# Mutations in a minibinder against PemK

The target was the growth inhibitor PemK from an unclassified Limnohabitans.

Target sequence: MTSKPSFSVGDVVMIVFPYTDLSSNKLRPAVLITHPDRDGDFIAAAVTSKSGHEGSLPLSNTDMVAGNLKKDSYIRADKLFTFHASIVKRNIGQVKPGIVRNTLNVLCPVLGCC

Starting binder: MEIERTLRRLLKIFKKIFPSKKDGRFEFKFGGNTFEFRVHSDGPRIEIRNIDGKRSIFIYLRRA

All structures and binding outcomes below came from prediction, and none was measured.

## Glu4 to Gln, Lys15 to Arg, Phe30 to Val and Arg63 to His

In the binder's first helix, Glu4 rested against target Thr34. Lys15 and Phe30 had no steady contact, and Arg63 grazed target Pro18. Together, the mutations were a predicted upgrade to binding, and this variant became the incumbent.

Gln4 kept Thr34, reached target Leu104 and hydrogen-bonded to the target backbone at Ile33. Arg15 formed a salt bridge with target Asp41 and a hydrogen bond with target Thr82. Val30 and His63 made no steady contact. The new polar bonds may explain the gain, although no mutation was isolated.

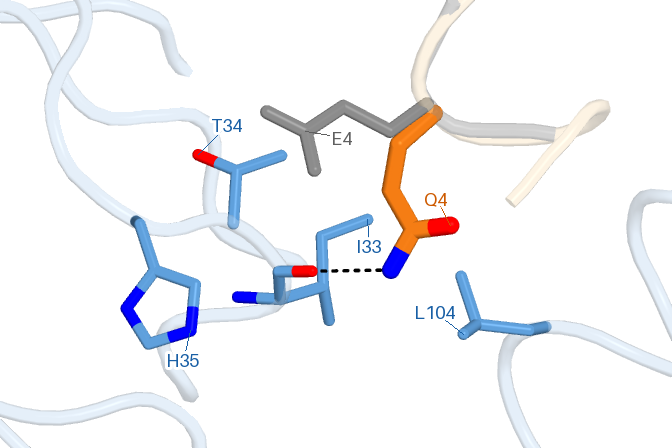
Glu4 to Gln near Ile33, Thr34 and Leu104, with the old side chain gray, the new one orange and target residues blue. Throughout, dashed lines are the polar contacts of just the one model drawn; the text follows the consensus of the predictions, so the two can differ.

## Tyr60 to Trp

Tyr60, in the binder's fourth strand, lay against target Phe17, Lys79 and Phe81, and its backbone hydrogen-bonded to target Leu80 and Thr82. With Trp there, the binder was predicted to hold the target about as firmly, and the incumbent stayed. Trp60 lost Phe17 but kept the rest, suggesting that this contact was dispensable.

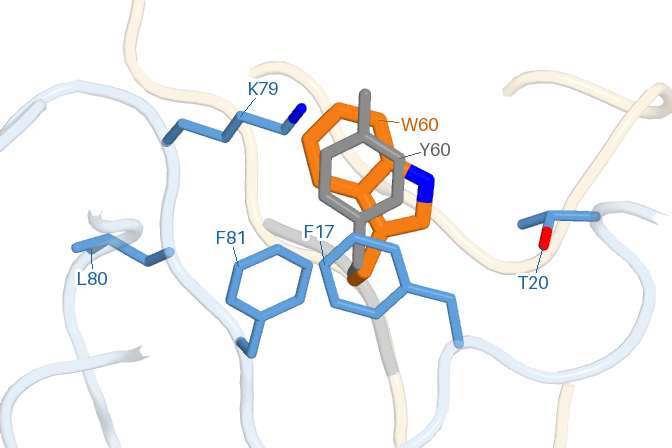
Tyr60 to Trp beside target Phe17, Lys79 and Phe81.

## Ile57 to His

Ile57, also in the fourth strand, contacted target Asp78. Introducing His was a large setback for predicted binding and was discarded. His57 met target Val110 instead, while binder Arg8 lost its bonds to target Thr34, Asp37 and Asp41. A polar ring near the target's hydrophobic helix may have shifted the whole binder.

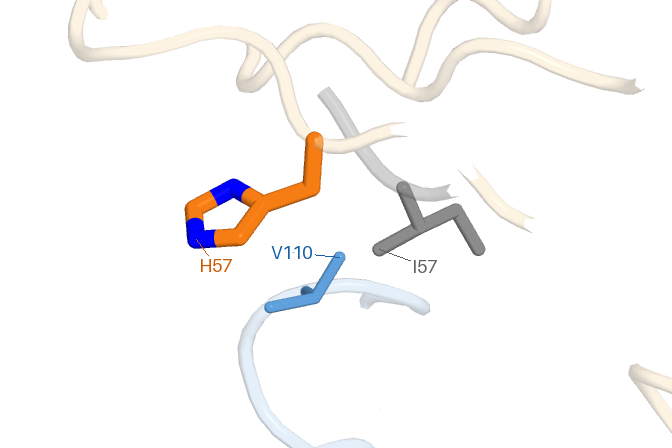
Ile57 to His near target Val110, with the old binder laid onto the new pose.

## Tyr60 to Glu

Here a carboxylate replaced the binder ring that lay on target Phe17, Lys79 and Phe81. The mutation yielded a binder computed to be roughly equivalent to the incumbent, which was retained. Glu60 kept only Phe81 and the backbone bonds to target Leu80 and Thr82. Strand pairing apparently mattered more than the side chain.

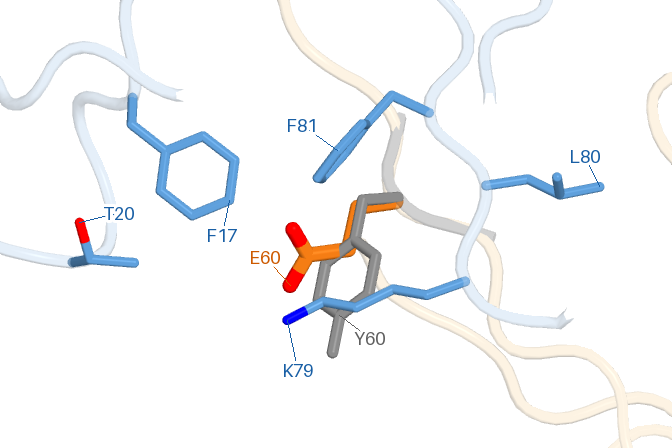
Tyr60 to Glu beside target Phe17, Lys79 and Phe81.

## Ile3 to Leu and Leu11 to Tyr

In the binder helix, Ile3 contacted target Leu104, Leu107, Cys108 and Cys113, and Leu11 contacted target Ile43 and Thr82. The mutations rendered the binder less potent in the prediction and were dropped. Leu3 kept the same partners, whereas Tyr11 exchanged Ile43 for a hydrogen bond to target Asp41. Neighboring helix contacts also disappeared, so the bulkier Tyr may have displaced the helix, though it was not tested alone.

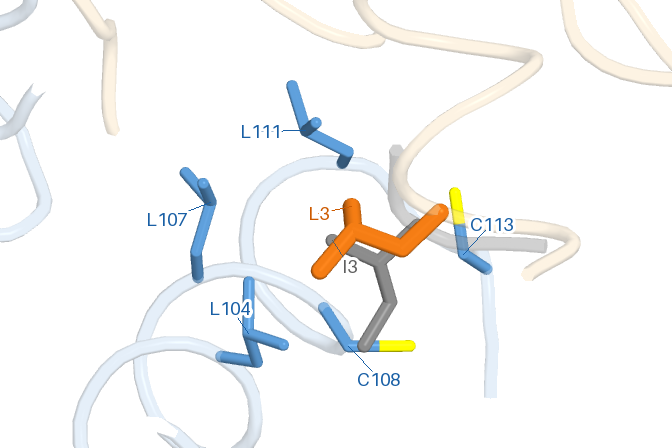
Ile3 to Leu among target Leu104, Leu107, Cys108 and Cys113.

## Glu2 to Val and Asn33 to Ser

Binder Glu2 touched target Cys113, and Asn33, in the second strand, hydrogen-bonded to the backbone of target Gly112. Following these mutations, the modelled complex was less stable, and neither was kept. Val2 preserved its contact, but Ser33 only brushed target Leu111 and Gly112. Serine was possibly too short to maintain the bond.

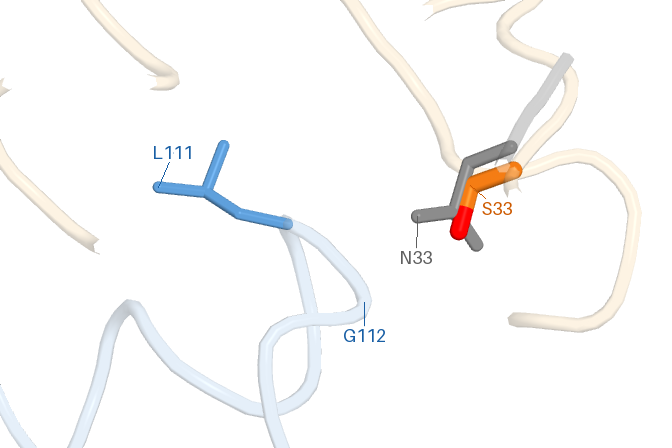
Asn33 to Ser near target Leu111 and Gly112.

## Thr6 to Val and Phe58 to Asp

Binder Thr6 sat against target Leu111 and Cys113, while Phe58 paired through its backbone with target Asp78 and Leu80. The mutations amounted to a predicted downgrade and were set aside. Both positions kept their contacts, although binder Glu2 lost Cys113. Asp58 may have been unfavorable because aspartate forms strands poorly and placed a like charge near Asp78.

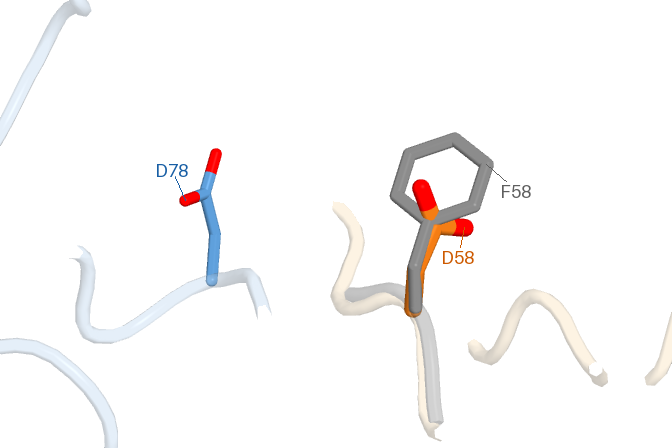
Phe58 to Asp beside target Asp78.

## Leu10 to Glu

Leu10, in the binder helix, made only marginal contact with target Leu111. With Glu there, the binder was predicted to hold the target far less firmly, and the mutation was rejected. No reliable pose emerged, so new contacts could not be assigned. A charge may have disrupted hydrophobic packing at the interface or within the binder.

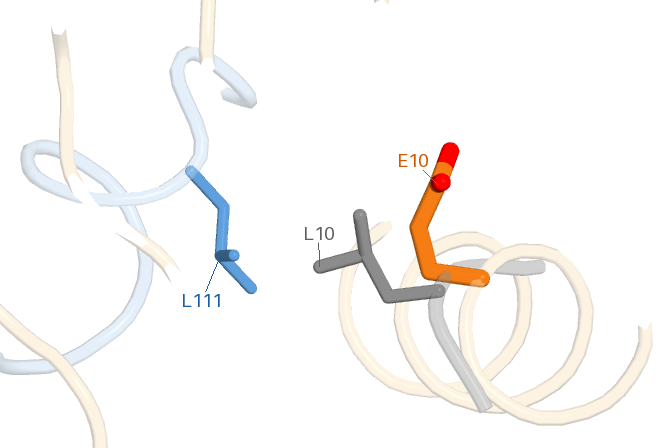
Leu10 to Glu near target Leu111.

## Arg55 to Asp and Tyr60 to Trp

Arg55, in a binder loop, hydrogen-bonded to the backbone of target Glu54 and leaned on target Val110. Tyr60 covered target Phe17, Lys79 and Phe81. The pair was a major setback for computed binding and was not adopted.

Asp55 lost the bond and scarcely reached Val110, while Trp60 added target Tyr19 and Thr20. Because Trp60 alone had been neutral, Asp55 was the likely cause, being short and of the same charge as Glu54.

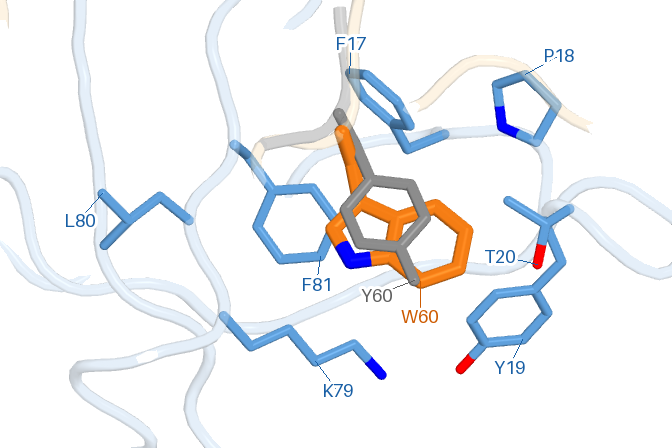
Tyr60 to Trp among target Phe17, Tyr19, Thr20, Lys79 and Phe81.

## Leu7 to Met and Leu10 to Tyr

Binder Leu7 nestled against target Leu80 and Leu111, and Leu10 skimmed the latter. The mutations yielded a much looser predicted binder and were discarded. Met7 added target Ile43, and Tyr10 hydrogen-bonded to the Leu111 backbone. However, binder Gln4 lost target Ile33 and Leu104, and Thr6 lost Leu111. The larger side chains may have pushed the helix out of position.

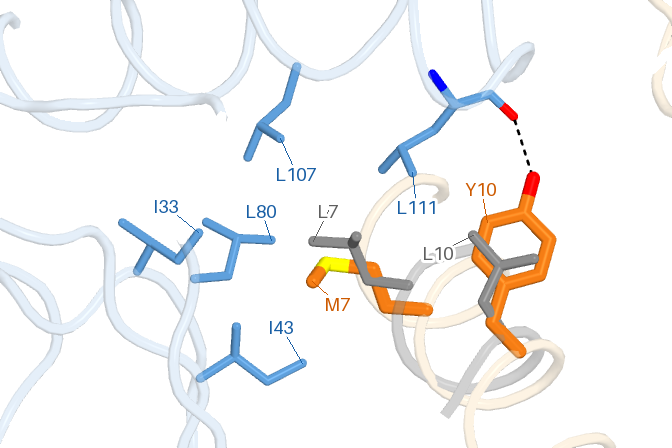
Leu7 to Met and Leu10 to Tyr near target Ile43, Leu80 and Leu111.

## Asn50 to Arg

Asn50, in the binder's third strand, lay just within reach of target Val110, Leu111 and Gly112. Arg rendered the binder more potent in the prediction, and this variant became the incumbent. Arg50 settled against Leu111 and Gly112 and hydrogen-bonded to the backbone of target Pro109. Its length and positive charge probably suited the exposed carbonyls at the end of this target helix.

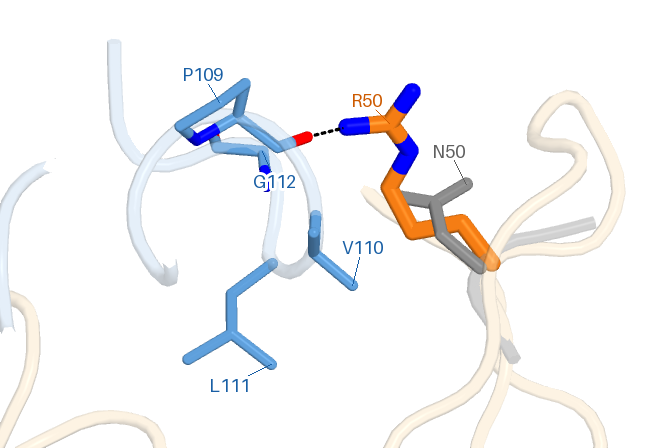
Asn50 to Arg beside target Pro109, Leu111 and Gly112.

## Ser56 to Lys

Ser56, in a binder loop, grazed target Asp78. Following mutation to Lys, the modelled complex was about equally stable, so the incumbent stood. Lys56 remained peripheral and formed no salt bridge, consistent with the unchanged outcome.

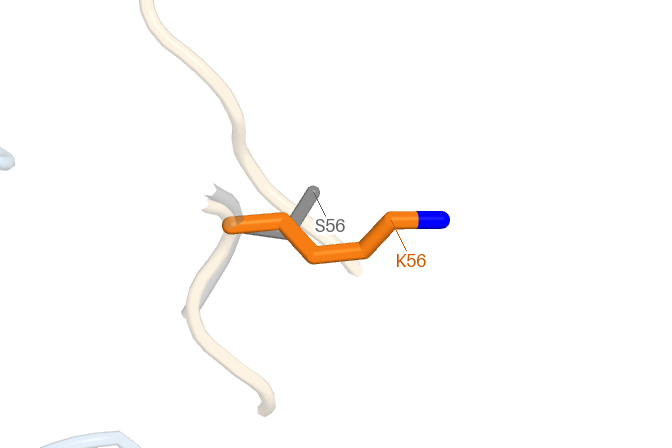
Ser56 to Lys, with no target residue close enough to be drawn.

## Arg8 to Lys and Ala64 to Gln

Binder Arg8 hydrogen-bonded to target Thr34 and the backbones of His35 and Asp41, formed a salt bridge with Asp37 and touched Ile43. The terminal Ala64 had no steady partner. The pair was about neutral for predicted binding and was not carried forward. Lys8 retained only the His35 bond and contact with Thr34, and Gln64 stayed free. The contacts did not explain why so large a loss was tolerated.

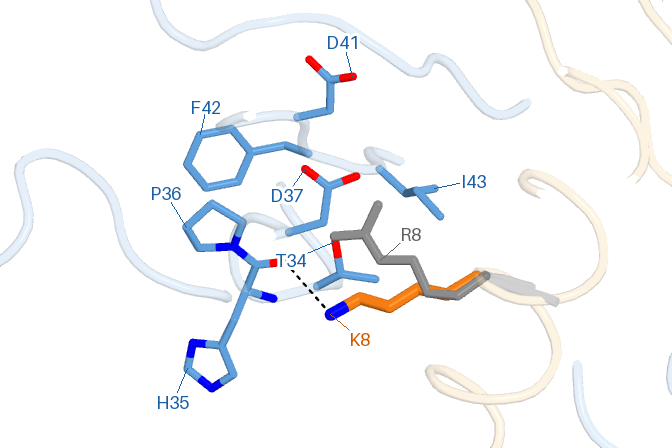
Arg8 to Lys near target Thr34, His35, Asp37 and Asp41.

## Thr6 to Phe, Lys21 to Phe, Pro44 to Tyr and Arg55 to Thr

Binder Thr6 contacted target Leu111 and Cys113. In the binder loops, Lys21 had no steady partner, Pro44 touched target Tyr19, and Arg55 met target Val110 and formed a salt bridge with Glu54. With these mutations, the binder was predicted to hold the target less firmly, and all were dropped.

Phe6 kept its partners, Phe21 and Tyr44 had none, and Thr55 retained only Val110. Losing the Glu54 interaction may have contributed, as with Asp55.

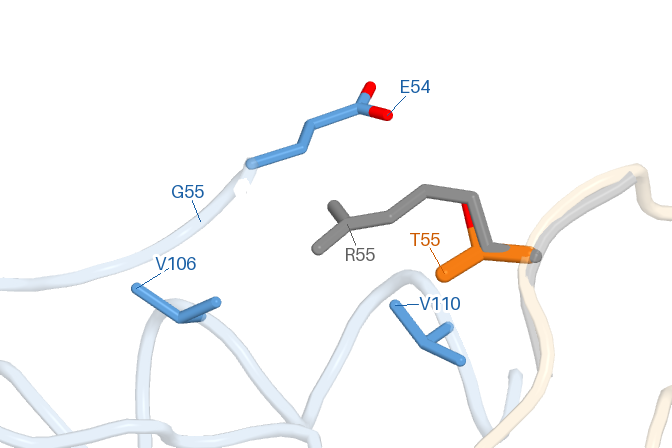
Arg55 to Thr near target Glu54 and Val110.

## Gln4 to Lys, Arg8 to Met, Arg50 to Tyr and Tyr60 to Met

Binder Gln4 bonded to target Ile33, Arg8 to target Thr34, His35, Asp37 and Asp41, and Arg50 to target Pro109. Tyr60 lay on target Phe17, Thr20, Lys79 and Phe81. The combination was a severe setback for predicted binding and was rejected.

Lys4, Met8 and Tyr50 made none of those bonds. Met60 kept Phe17, Phe81 and its strand pairing, but binder Arg62 lost its backbone bond to target Thr82. Removing several polar anchors at once was the likely cause.

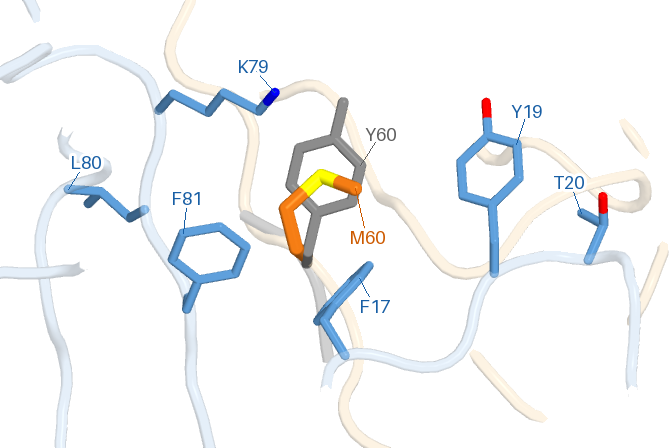
Tyr60 to Met near target Phe17, Thr20, Lys79 and Phe81.

## Phe28 to His and Ala64 to Gln

Neither Phe28, in the binder's first strand, nor Ala64 touched the target steadily. The mutations yielded a tighter predicted binder, which became the incumbent. Neither new residue engaged the target, and binder Arg15 lost its salt bridge with target Asp41, so the contacts did not explain the gain. An effect on the binder's own fold was possible.

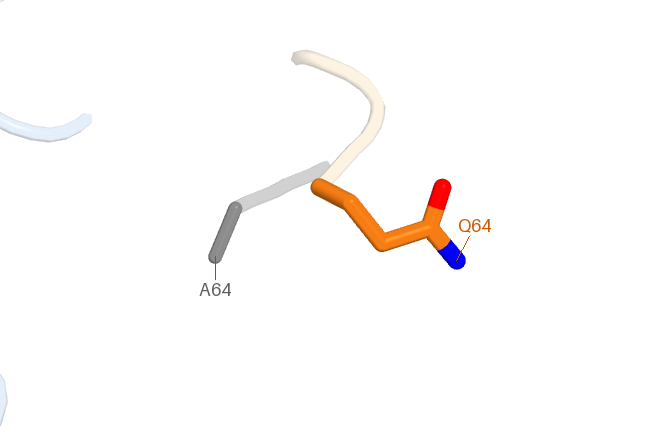
Ala64 to Gln, with no target residue near enough to be shown.

## Ile3 to Ala and Thr6 to Ile

Binder Ile3 contacted target Leu104, Leu107, Cys108 and Cys113, and Thr6 contacted target Leu111 and Cys113. The mutations left predicted potency about unchanged, and the incumbent remained. Ala3 kept only Leu104, while Ile6 preserved both partners. Either bulk at position 3 was dispensable or the more hydrophobic Ile6 compensated.

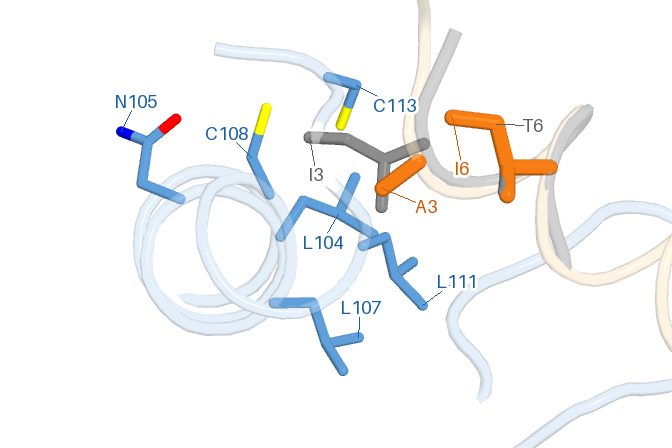
Ile3 to Ala and Thr6 to Ile near target Leu104, Leu111 and Cys113.

## Thr6 to Ile, Arg8 to Lys, Ile59 to Leu and Arg62 to Tyr

Binder Thr6 touched target Leu111 and Cys113, and Arg8 held its polar network around target Asp37. Binder Ile59 contacted target Leu80 and Thr82, while Arg62 lay on target Phe17, Phe83 and Ile87 and paired with the Thr82 backbone. Following these mutations, the modelled complex was less stable, and none was kept.

Ile6 kept its partners, Leu59 added target Phe81, and Tyr62 added target Pro18. Lys8 made no hydrogen bonds, and binder Leu11 lost target Ile43. Weaker helix anchoring may have contributed, but Ile6 and Lys8 had each appeared in neutral variants, so the cause remained unresolved.

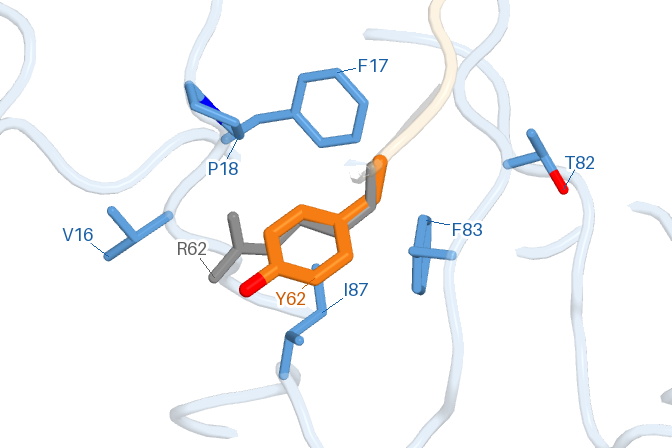
Arg62 to Tyr among target Phe17, Pro18, Phe83 and Ile87.

## Final design and the target's preferences

The best design carried Glu4 to Gln, Lys15 to Arg, Phe28 to His, Phe30 to Val, Asn50 to Arg, Arg63 to His and Ala64 to Gln. It was predicted to bind far better than the starting binder, with a confidently modelled interface.

Final binder: MEIQRTLRRLLKIFRKIFPSKKDGRFEHKVGGNTFEFRVHSDGPRIEIRRIDGKRSIFIYLRHQ

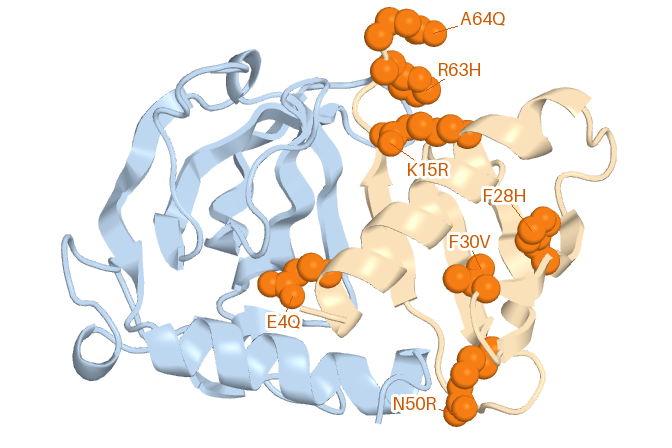
The final complex, with the target pale blue, the binder pale orange and side chains that differ from the start as orange spheres.

The predictions favored a binder strand that paired with target Asp78, Leu80 and Thr82 through the backbone of positions 58, 60 and 62. Position 60 accepted Tyr, Trp or Glu. Alongside it, they favored aliphatic residues at helix positions 7, 10 and 11, facing target Ile43, Leu80 and Leu111, and Ile at strand position 57.

Around this core, the preferred binder residues reached polar groups on the target: Gln4 to the Ile33 backbone, Asn33 to the Gly112 backbone, Arg50 to the backbone at Pro109 or Val110, and Arg55 toward Glu54. Arg8 made the fullest network around target Asp37, although Lys was tolerated in one variant.

The predictions argued most clearly against Glu at position 10, His at 57 and Asp at 55. On the weaker evidence of combined mutations, they also disfavored Tyr at 10 or 11, Asp at 58 and the removal of several polar anchors together.